# A nanobody against an ArsR-type helix-turn-helix domain

A methionine in an early helix offers its flexible, oily side chain to the binder, with acidic and basic patches elsewhere on the same site. It belongs to our target, an HTH arsR-type domain-containing protein from Propionibacteriales. All structures and outcomes below are computed predictions, and none has been tested in the laboratory.

Target sequence: MPRIIRPDPVPPMSVTIATRVFASEVLVGLIRYYGQNPGSQTEAAAALDLTTQLVSSNTRLLIDAGVVVEQEKGSGRRGGKYAVDKQRVRELADALLRYSLGE

Starting nanobody: QVQLVESGGGVVQPGRSLRLSCAASGSNVYILLMGWYRQAPGKQRELVASIFTGSGSTNYADSVKGRFTISRDNSKNTMYLQMNSLKPEDTAVYYCYADAKYYDSSGYGRFGDYWGQGTQVTVSS

In silico complex, binder last:
């Protein structure tokens, strides 16, 4: 009987988070958008031709994961401004790559 | 640094309940996610449940869905795992985990994985 032993069968939490953060073209597109164009969710929805509900739910996931940060709370014309923490994006992508390659 | 202290483990009969607690402490830290892992003897550590501190969104391993509930008390920076309908296969050391950003004395923020010491849960007849 073949023995199947995996020295690292449980991915680190960073890998689990990365699989959610990079799960779809919408999520990756929002990361790219906010990284290039810090701004509101409404602006992102218009620019990407997405519904505000889809942008809102995906942005919340990105905020939870620490990939997107709210730089300014809403007040007058300075209402919610969302940007990317590029260090966090790199850490998650690197963790995913290292785990996938067995490193 | 972030310090995580688990409590609430013990020995119980099958079908009974336990509640684990994890208190998080530390200055200059922002916790993004807290969770519970477990490791049974001779097995690899596995994720049991997690909760994002922002939205409160939860995630569970299939083996515990419907029996375990993760929650967090925002005011105390404490996370809980309510474990109902315990089975012998739930026997393990349970570890508190946090994904957090720590700001060092130079002001640079670094993300890190933080672990508690573990608390033993034993389910036996």
């Amino acid at each position: 009987m073949p023995r199947i032993i995996r020295p690292d069968p449980v991915p680190p939490m960073s890998v689990t988070i990365a699989t959610r953060v990079f799960a779809s073209e919408v999520l990756v597109g929002l990361i790219r958008y906010y990284g290039q164009n810090p701004g509101s969710q409404t602006e992102a929805a218009a620019a990407l031709d997405l519904t505000t509900q889809l942008v809102s739910s995906n942005t919340r996931l990105l905020i939870d994961a620490g990939v997107v940060v709210e730089q300014e709370k809403g007040s007058g014309r300075r209402g919610g401004k969302y940007a990317v923490d590029k260090q966090r994006v790199r850490e998650l992508a690197d963790a995913l790559l290292r785990y996938s390659l067995g490193e | 640094q972030v310090q995580l202290v688990e409590s609430g483990g013990g020995v119980v009969q099958p079908g009974r309940s336990l509640r684990l607690s994890c208190a998080a402490s530390g200055s200059n830290v922002y916790i993004l996610l807290m969770g519970w892992y477990r490791q049974a003897p001779g097995k690899q550590r596995e994720l049991v449940a997690s909760i994002f501190t922002g939205s409160g969104s939860t995630n569970y391993a299939d083996s515990v869905k419907g029996r375990f509930t993760i929650s967090r008390d925002n005011s105390k920076n404490t996370m809980y795992l309510q474990m109902n309908s315990l089975k012998p296969e739930d026997t393990a050391v349970y570890y508190c985990y946090a994904d957090a950003k720590y700001y060092d004395s130079s002001g640079y923020g670094r993300f890190g994985d933080y672990w508690g010491q573990g608390t033993q849960v034993t389910v036996s007849s």

Numbering is sequential along each chain, without antibody conventions. Initially, the nanobody's Leu33, Tyr37, Leu47 and Tyr97 gather around that methionine, the target's Met13. Among the binding loops, CDR2 meets the target's Asp64, while CDR3 reaches its Asp85, Gln87, Arg88 and Glu91. Each step mutates the best design so far and is compared with it.

## CDR3 beside Arg88

Step 1, F111R, replaces a binder ring that lies against the target's Arg88 and Glu91. The variant is predicted to be the weaker binder, and it has no reliable docked position. Arginine could pair with Glu91, but probably pays for approaching the positive Arg88.

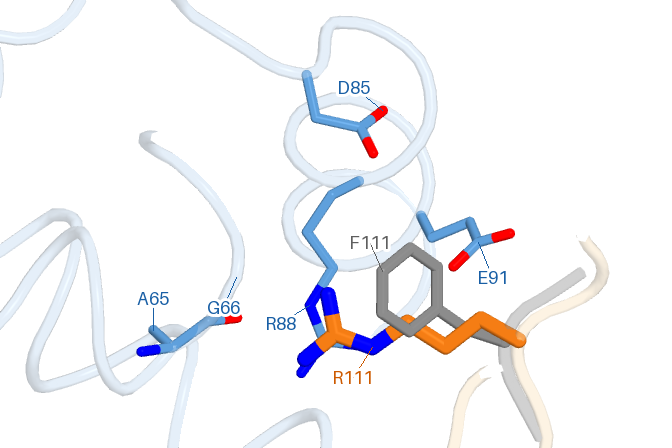
F111R overlaid on the earlier pose near Arg88 and Glu91, with the old side chain gray, the new one orange and target residues blue. Only one of the repeated predictions is pictured each time, with dashes for its possible hydrogen bonds; only those that persist from model to model count as bonds in the text.

Step 2, F111K, puts lysine in place of the same ring. The model expects binding to fall, and the pose is again uncertain. Both results suggest that a neutral face to lay along Arg88 serves better than a flexible cation.

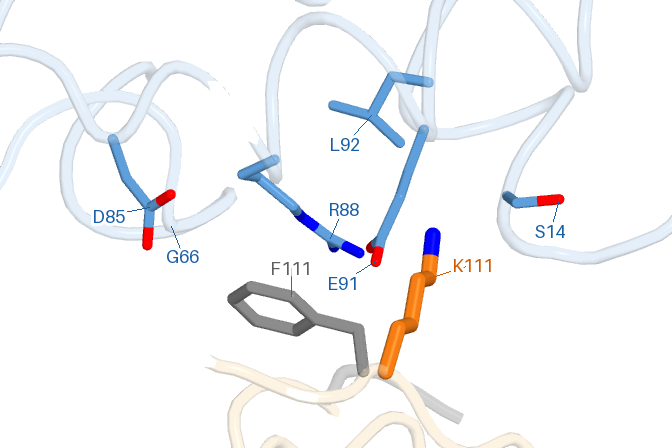
F111K overlaid on the earlier pose, near the target's Asp85, Arg88 and Glu91.

## CDR2 around Asp64

Step 3, F52S/R110Q, changes the binder's Phe52, which rests on the target's Asp64, and Arg110, which grazes its Gln87. Predicted affinity is reduced, with no clear placement. Serine may be too small to replace the ring, although either mutation could be responsible.

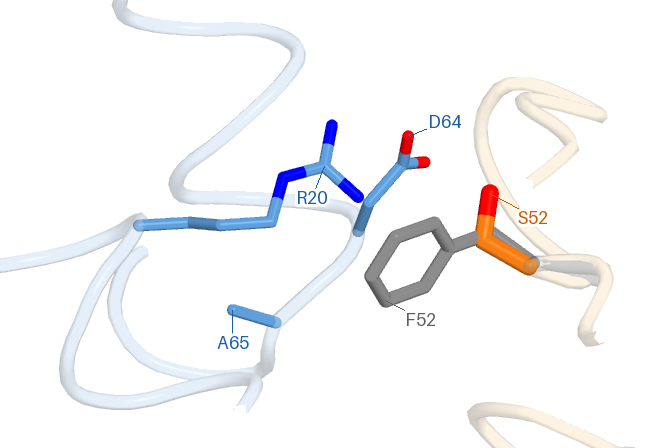
F52S overlaid on the earlier pose, near the target's Arg20, Asp64 and Ala65.

Step 4 is L32R/S55T/F111Y. The binder's Leu32 touches the target's Gly66, Ser55 lies against Arg60 and hydrogen-bonds to Asp64, and Phe111 covers Arg88 and Glu91. These mutations loosen the modelled grip. With several patches disturbed and no dependable pose, the cause cannot be assigned.

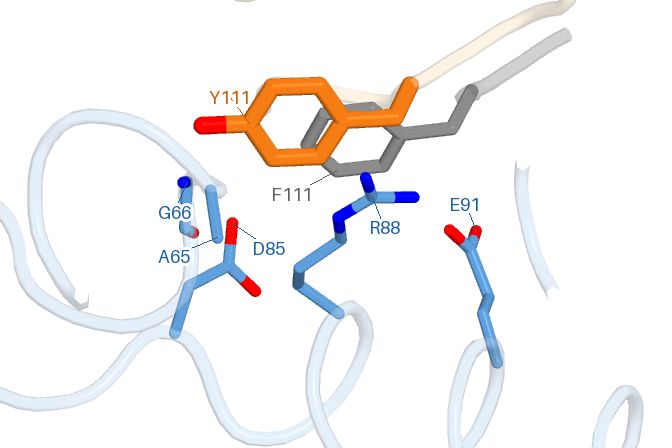
F111Y beside the target's Asp85, Arg88 and Glu91.

Step 5, G54N, adds a side chain where the binder's glycine only brushes the target's Asp64. The complex is expected to be more stable. Asn54 hydrogen-bonds to Asp64, and the binder's Phe111 gains contact with the target's Asp85. An amide donor suits a carboxylate, which plausibly explains the gain. G54N is carried forward.

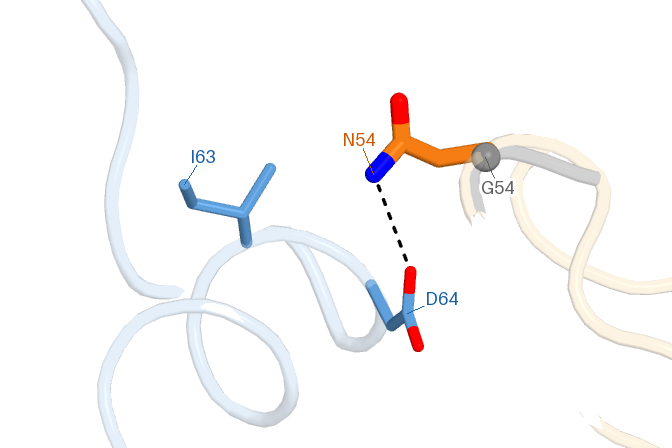
G54N beside the target's Ile63 and Asp64.

## CDR3 and CDR1, from Gln87 to Met13

Step 6, K101G/G109P, alters the binder's salt bridge to the target's Asp85 and its backbone hydrogen bond to Gln87, respectively. The pair is a large predicted loss for binding, leaving the pose unresolved. Glycine cannot form the bridge, and proline restricts the backbone and lacks an amide hydrogen, so either could do harm.

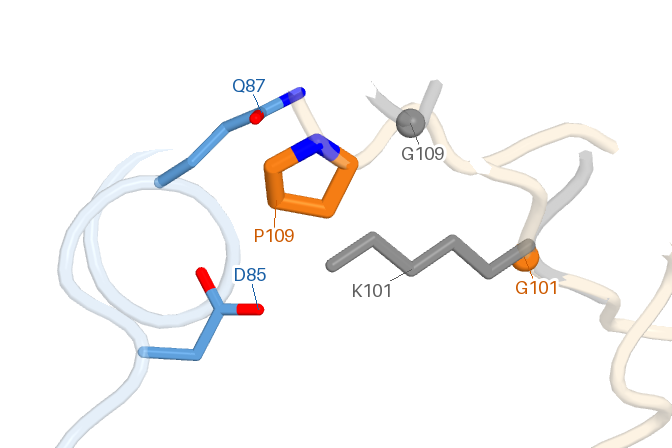
K101G/G109P overlaid on the earlier pose, near the target's Asp85 and Gln87.

Step 7, Y97F, removes the hydroxyl from a binder ring lying on the target's Met13. The variant is predicted to be a much weaker binder and cannot be placed with confidence. Phenylalanine should suit methionine, so the contacts do not explain this result.

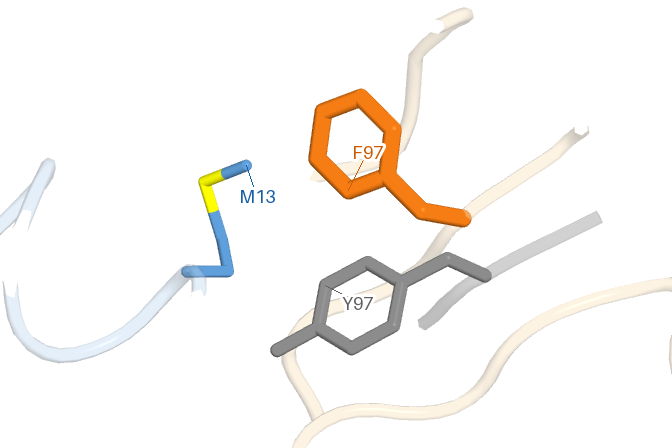
Y97F beside the target's Met13.

Step 8 is L32P/D99E/R110Q. The binder's Leu32 touches the target's Gly66, Asp99 forms a salt bridge with Arg88, and Arg110 skims Gln87. The model expects binding to fall sharply and finds no convincing arrangement. Proline may distort CDR1, or the longer acid may fit poorly despite keeping its charge.

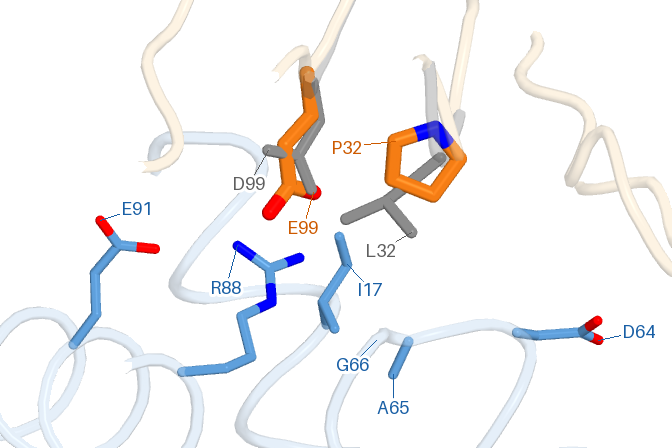
L32P/D99E overlaid on the earlier pose, near the target's Ile17, Gly66 and Arg88.

Step 9, L32H/L33I, changes the CDR1 leucines that rest on the target's Gly66 and Met13. Predicted affinity is reduced. Both contacts persist, while Ile33 also reaches the target's Ile17 and Phe52 gains Arg20 and Leu61. However, the binder's Gly109 loses its bond to Gln87, and Phe111 leaves Asp85 and Glu91. The new packing apparently fails to repay these CDR3 losses.

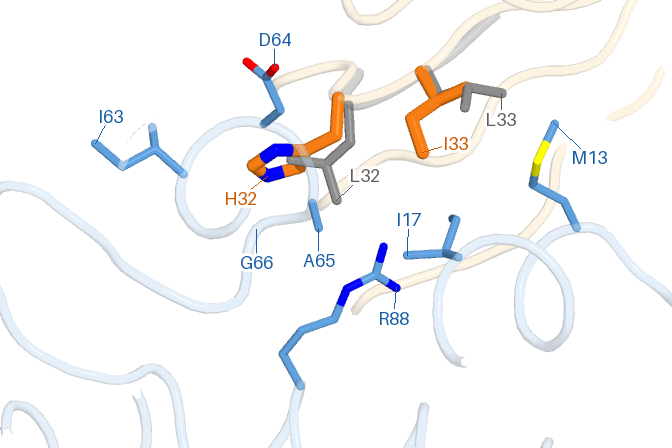
L32H/L33I near the target's Met13, Ile17 and Gly66.

## The span from Asp64 to Arg88

Step 10, S57R/G109A, changes a binder serine at the fringe of the target's Asp64 and the glycine whose backbone bonds to Gln87. The modelled grip loosens greatly, and the pose becomes uncertain. Arginine could be repelled by the target's Arg20, or alanine could strain a turn that needs glycine.

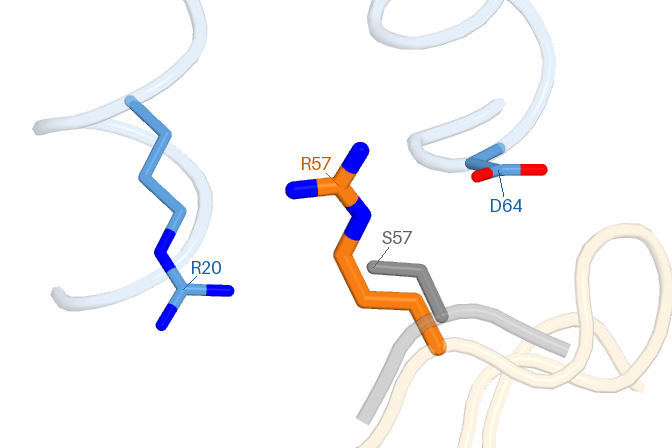
S57R near the target's Arg20 and Asp64.

Step 11 is F52Y/D99Y/K101R. The binder's Phe52 rests on the target's Asp64, while Asp99 and Lys101 form salt bridges with Arg88 and Asp85. The complex is expected to be more stable, and all three mutations are kept.

The binder shifts, giving up some framework contact with the target's Val10 and Met13. Tyr52 stays on Asp64, and Arg101 pairs with Glu91, although it comes close to the like-charged Arg88. Tyr99 lies against the target's Met13, Ser14, Ile17 and Arg88, hydrogen-bonding to Ser14 and Arg88. A ring with a polar tip suits this mixed surface and may drive the gain, but its contribution is not isolated.

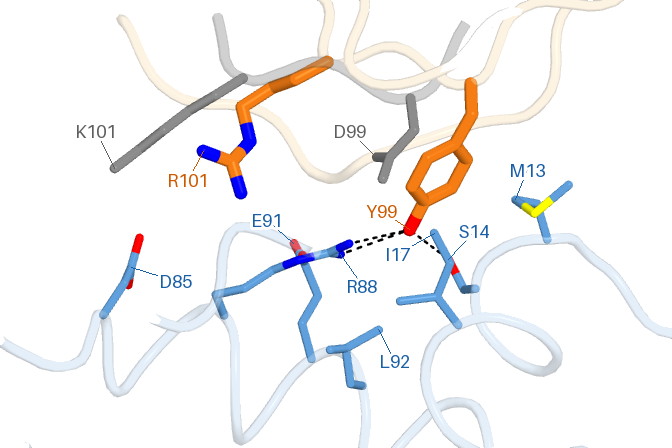
D99Y/K101R among the target's Met13, Ser14, Ile17, Arg88 and Glu91.

Step 12, L32M/Y52V, replaces binder residues now resting on the target's Ala65 and Asp64. This is a large predicted loss for binding, without a trustworthy pose. Valine may lack the ring's reach, though the methionine could also contribute.

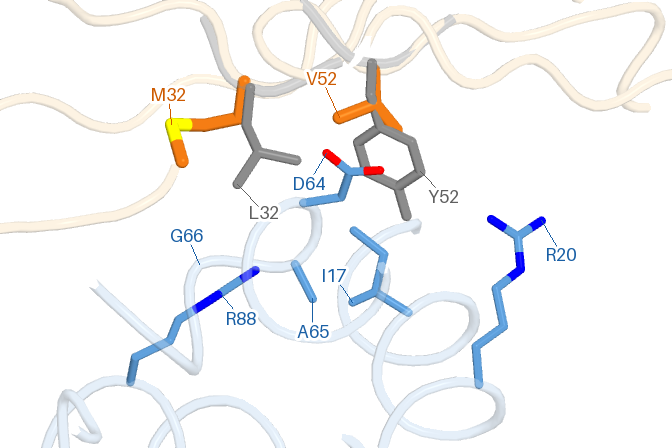
L32M/Y52V overlaid on the earlier pose, near the target's Arg20, Asp64 and Ala65.

Step 13 revisits F111K in the shifted complex, where the binder's ring still lies on the target's Arg88. The variant is predicted to bind far more weakly, and its placement is unclear. Lost packing and charge repulsion again offer a likely explanation.

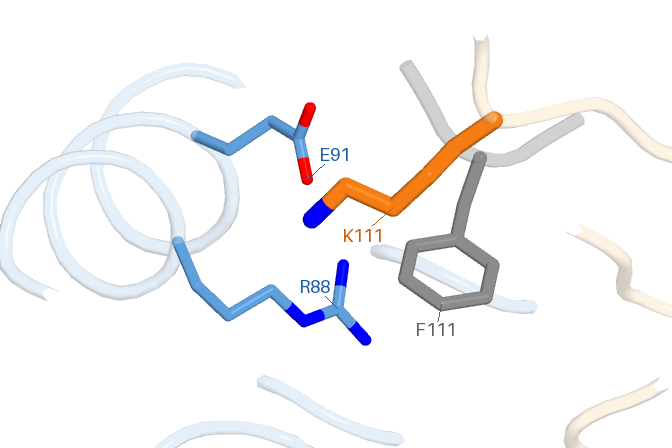
F111K overlaid on the earlier pose, near the target's Arg88 and Glu91.

Step 14 is Y52P/N54R/Y99R. The binder's Tyr52 covers the target's Asp64, Asn54 now only grazes Ile63 and Asp64, and Tyr99 spans Met13, Ser14, Ile17 and Arg88. The model expects binding to drop steeply and settles on no pose. Both rings disappear and another cation is introduced near Arg88, any of which could be costly.

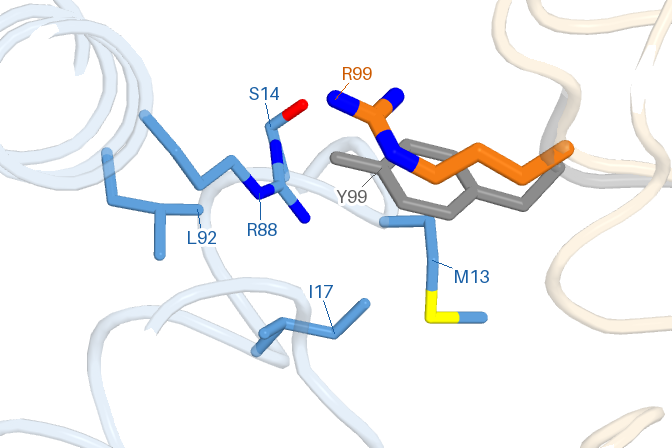
Y99R overlaid on the earlier pose, among the target's Met13, Ser14, Ile17 and Arg88.

## The CDR2 edge and the Met13 patch

Step 15, S55Q/N59D, changes a binder serine hydrogen-bonded to the target's Asp64 and an asparagine just touching its Arg20. Predicted affinity is essentially unchanged, and the pair is not kept. Gln55 makes backbone hydrogen bonds with the target's Arg60 and Asp64, Asp59 forms a salt bridge with Arg20, and the binder's Leu32 leaves Ala65. Such polar contacts may only repay the cost of displacing water.

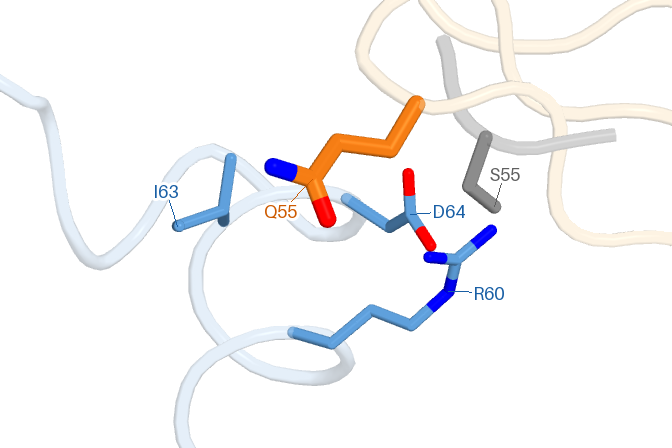
S55Q beside the target's Arg60, Ile63 and Asp64.

Step 16, Y52W/Y97T, replaces the binder rings on the target's Asp64 and Met13. The modelled grip becomes much looser, with no secure pose. Tryptophan may be too bulky at the first site, or threonine too small at the second.

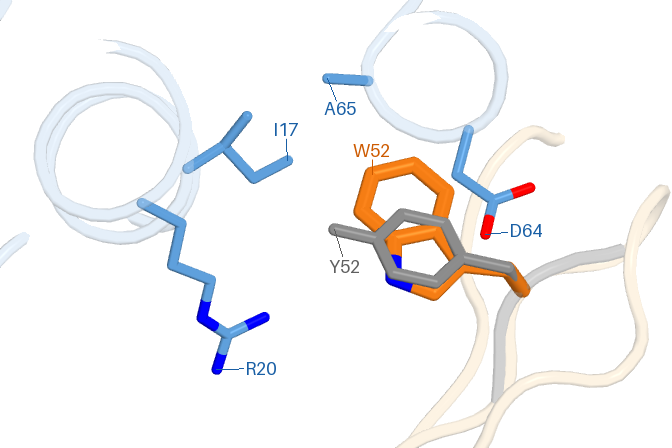
Y52W overlaid on the earlier pose, near the target's Ile17, Arg20 and Asp64.

Step 17, Y97F/Y102N, changes the binder ring on the target's Met13 and a tyrosine with no lasting target contact. The complex is expected to be more stable, and both mutations are carried forward. Phe97 stays on Met13, and Asn102 makes no steady contact. The binder's Ser57 gains a hydrogen bond to the target's Asp64, and Asp113 reaches Pro12. Leu32 leaves Ala65, while Arg101 loses both its bridge to Glu91 and its unfavorable approach to Arg88.

Y97F alone was a large predicted loss in step 7. Its effect may therefore depend on the surrounding residues, or Y102N may supply the benefit by reshaping CDR3.

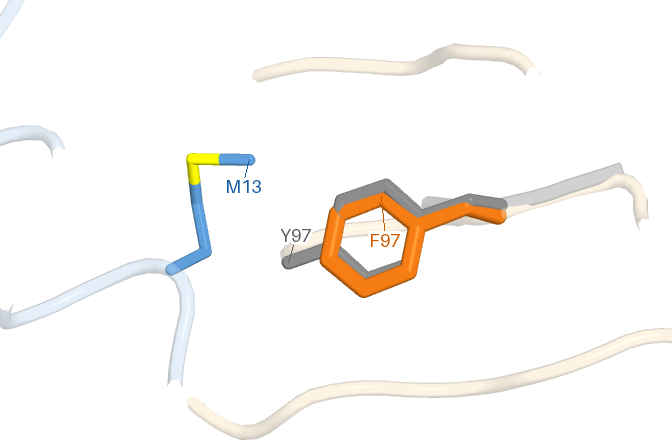
Y97F against the target's Met13.

Step 18 is Y52F/R110Q/F111L. The binder's Tyr52 rests on the target's Asp64, Arg110 sits near the like-charged Arg98, and Phe111 lies on Arg88 with a backbone hydrogen bond to Glu91. The set is a large predicted loss for binding. Phe52 and Leu111 keep their packing partners and Gln110 makes no steady contact, but the pose shifts. The bond to Glu91 disappears, Tyr99 loses its bond to the target's Ser14, and Arg101 approaches Arg88 again. These changes seem to outweigh any relief near Arg98.

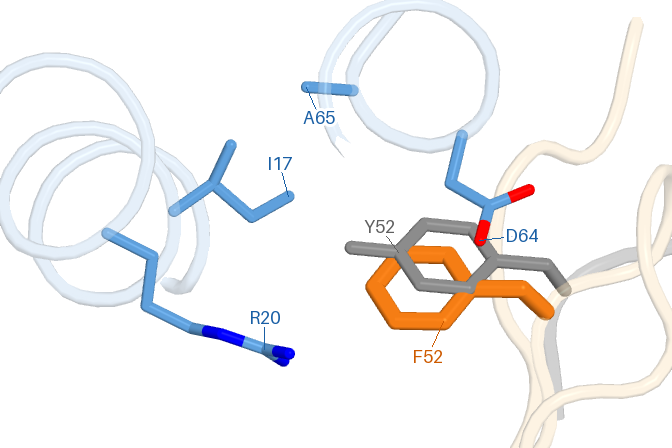
Y52F near the target's Arg20, Asp64 and Ala65.

Step 19 is Y99Q/F111Y/D113M. The binder's Tyr99 bridges the target's Met13 patch and Arg88, Phe111 meets Arg88 and Glu91, and Asp113 touches Pro12 and Met13, hydrogen-bonding to the latter's backbone. The variant is predicted to be a far weaker binder, with no reliable placement. Glutamine gives up the ring and methionine cannot match the aspartate's hydrogen bonding, but the individual effects remain unknown.

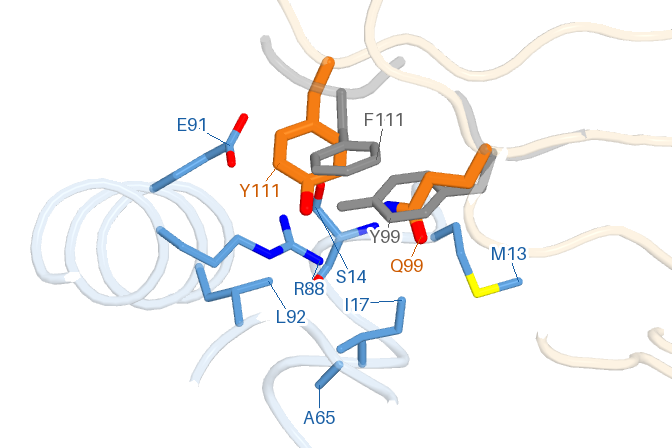
Y99Q/F111Y overlaid on the earlier pose, near the target's Met13, Ser14, Arg88 and Glu91.

## The interface as a whole

The best design overall comes from step 17 and carries F52Y/G54N/Y97F/D99Y/K101R/Y102N. It is predicted to bind far better than the starting nanobody, with a confidently modelled interface.

Final nanobody: QVQLVESGGGVVQPGRSLRLSCAASGSNVYILLMGWYRQAPGKQRELVASIYTNSGSTNYADSVKGRFTISRDNSKNTMYLQMNSLKPEDTAVYYCFAYARNYDSSGYGRFGDYWGQGTQVTVSS

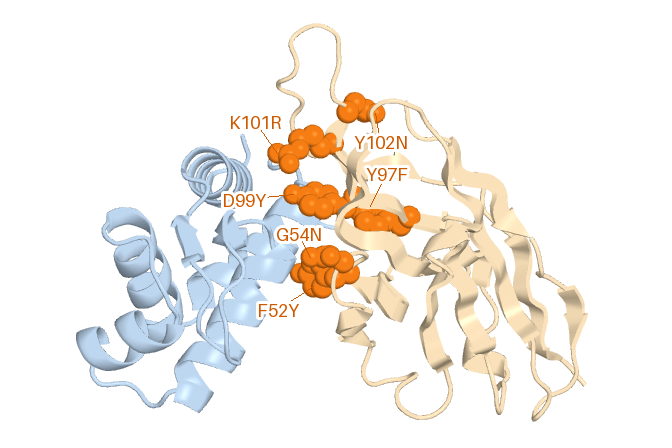
The final complex, with the target pale blue, the binder pale orange and side chains that differ from the start as orange spheres.

The predictions favor surrounding the target's Met13 with the binder's Leu33, Phe97 and Tyr99, while Asp113 hydrogen-bonds to its backbone. Tyrosine at 99 offers both a packing face and a hydroxyl, linking this patch to Ser14 and Arg88. The binder's Tyr37, Arg45 and Trp115 add framework contact with the target's Val10.

At the target's Asp64, they favor a tyrosine ring at binder position 52 with small hydrogen-bond donors at 55 and 57. Asparagine at 54 helped when introduced, although its bond does not persist. At the target's Arg88, they favor phenylalanine at binder position 111.

The clearest thing to avoid is a positive charge at 111. Variants that remove the rings at 52, 97 or 99, or replace Gly109, also fare poorly in the model, though always alongside other mutations. Added salt bridges alone are no guarantee of better predicted binding, and even a conservative mutation needs judging in its own background.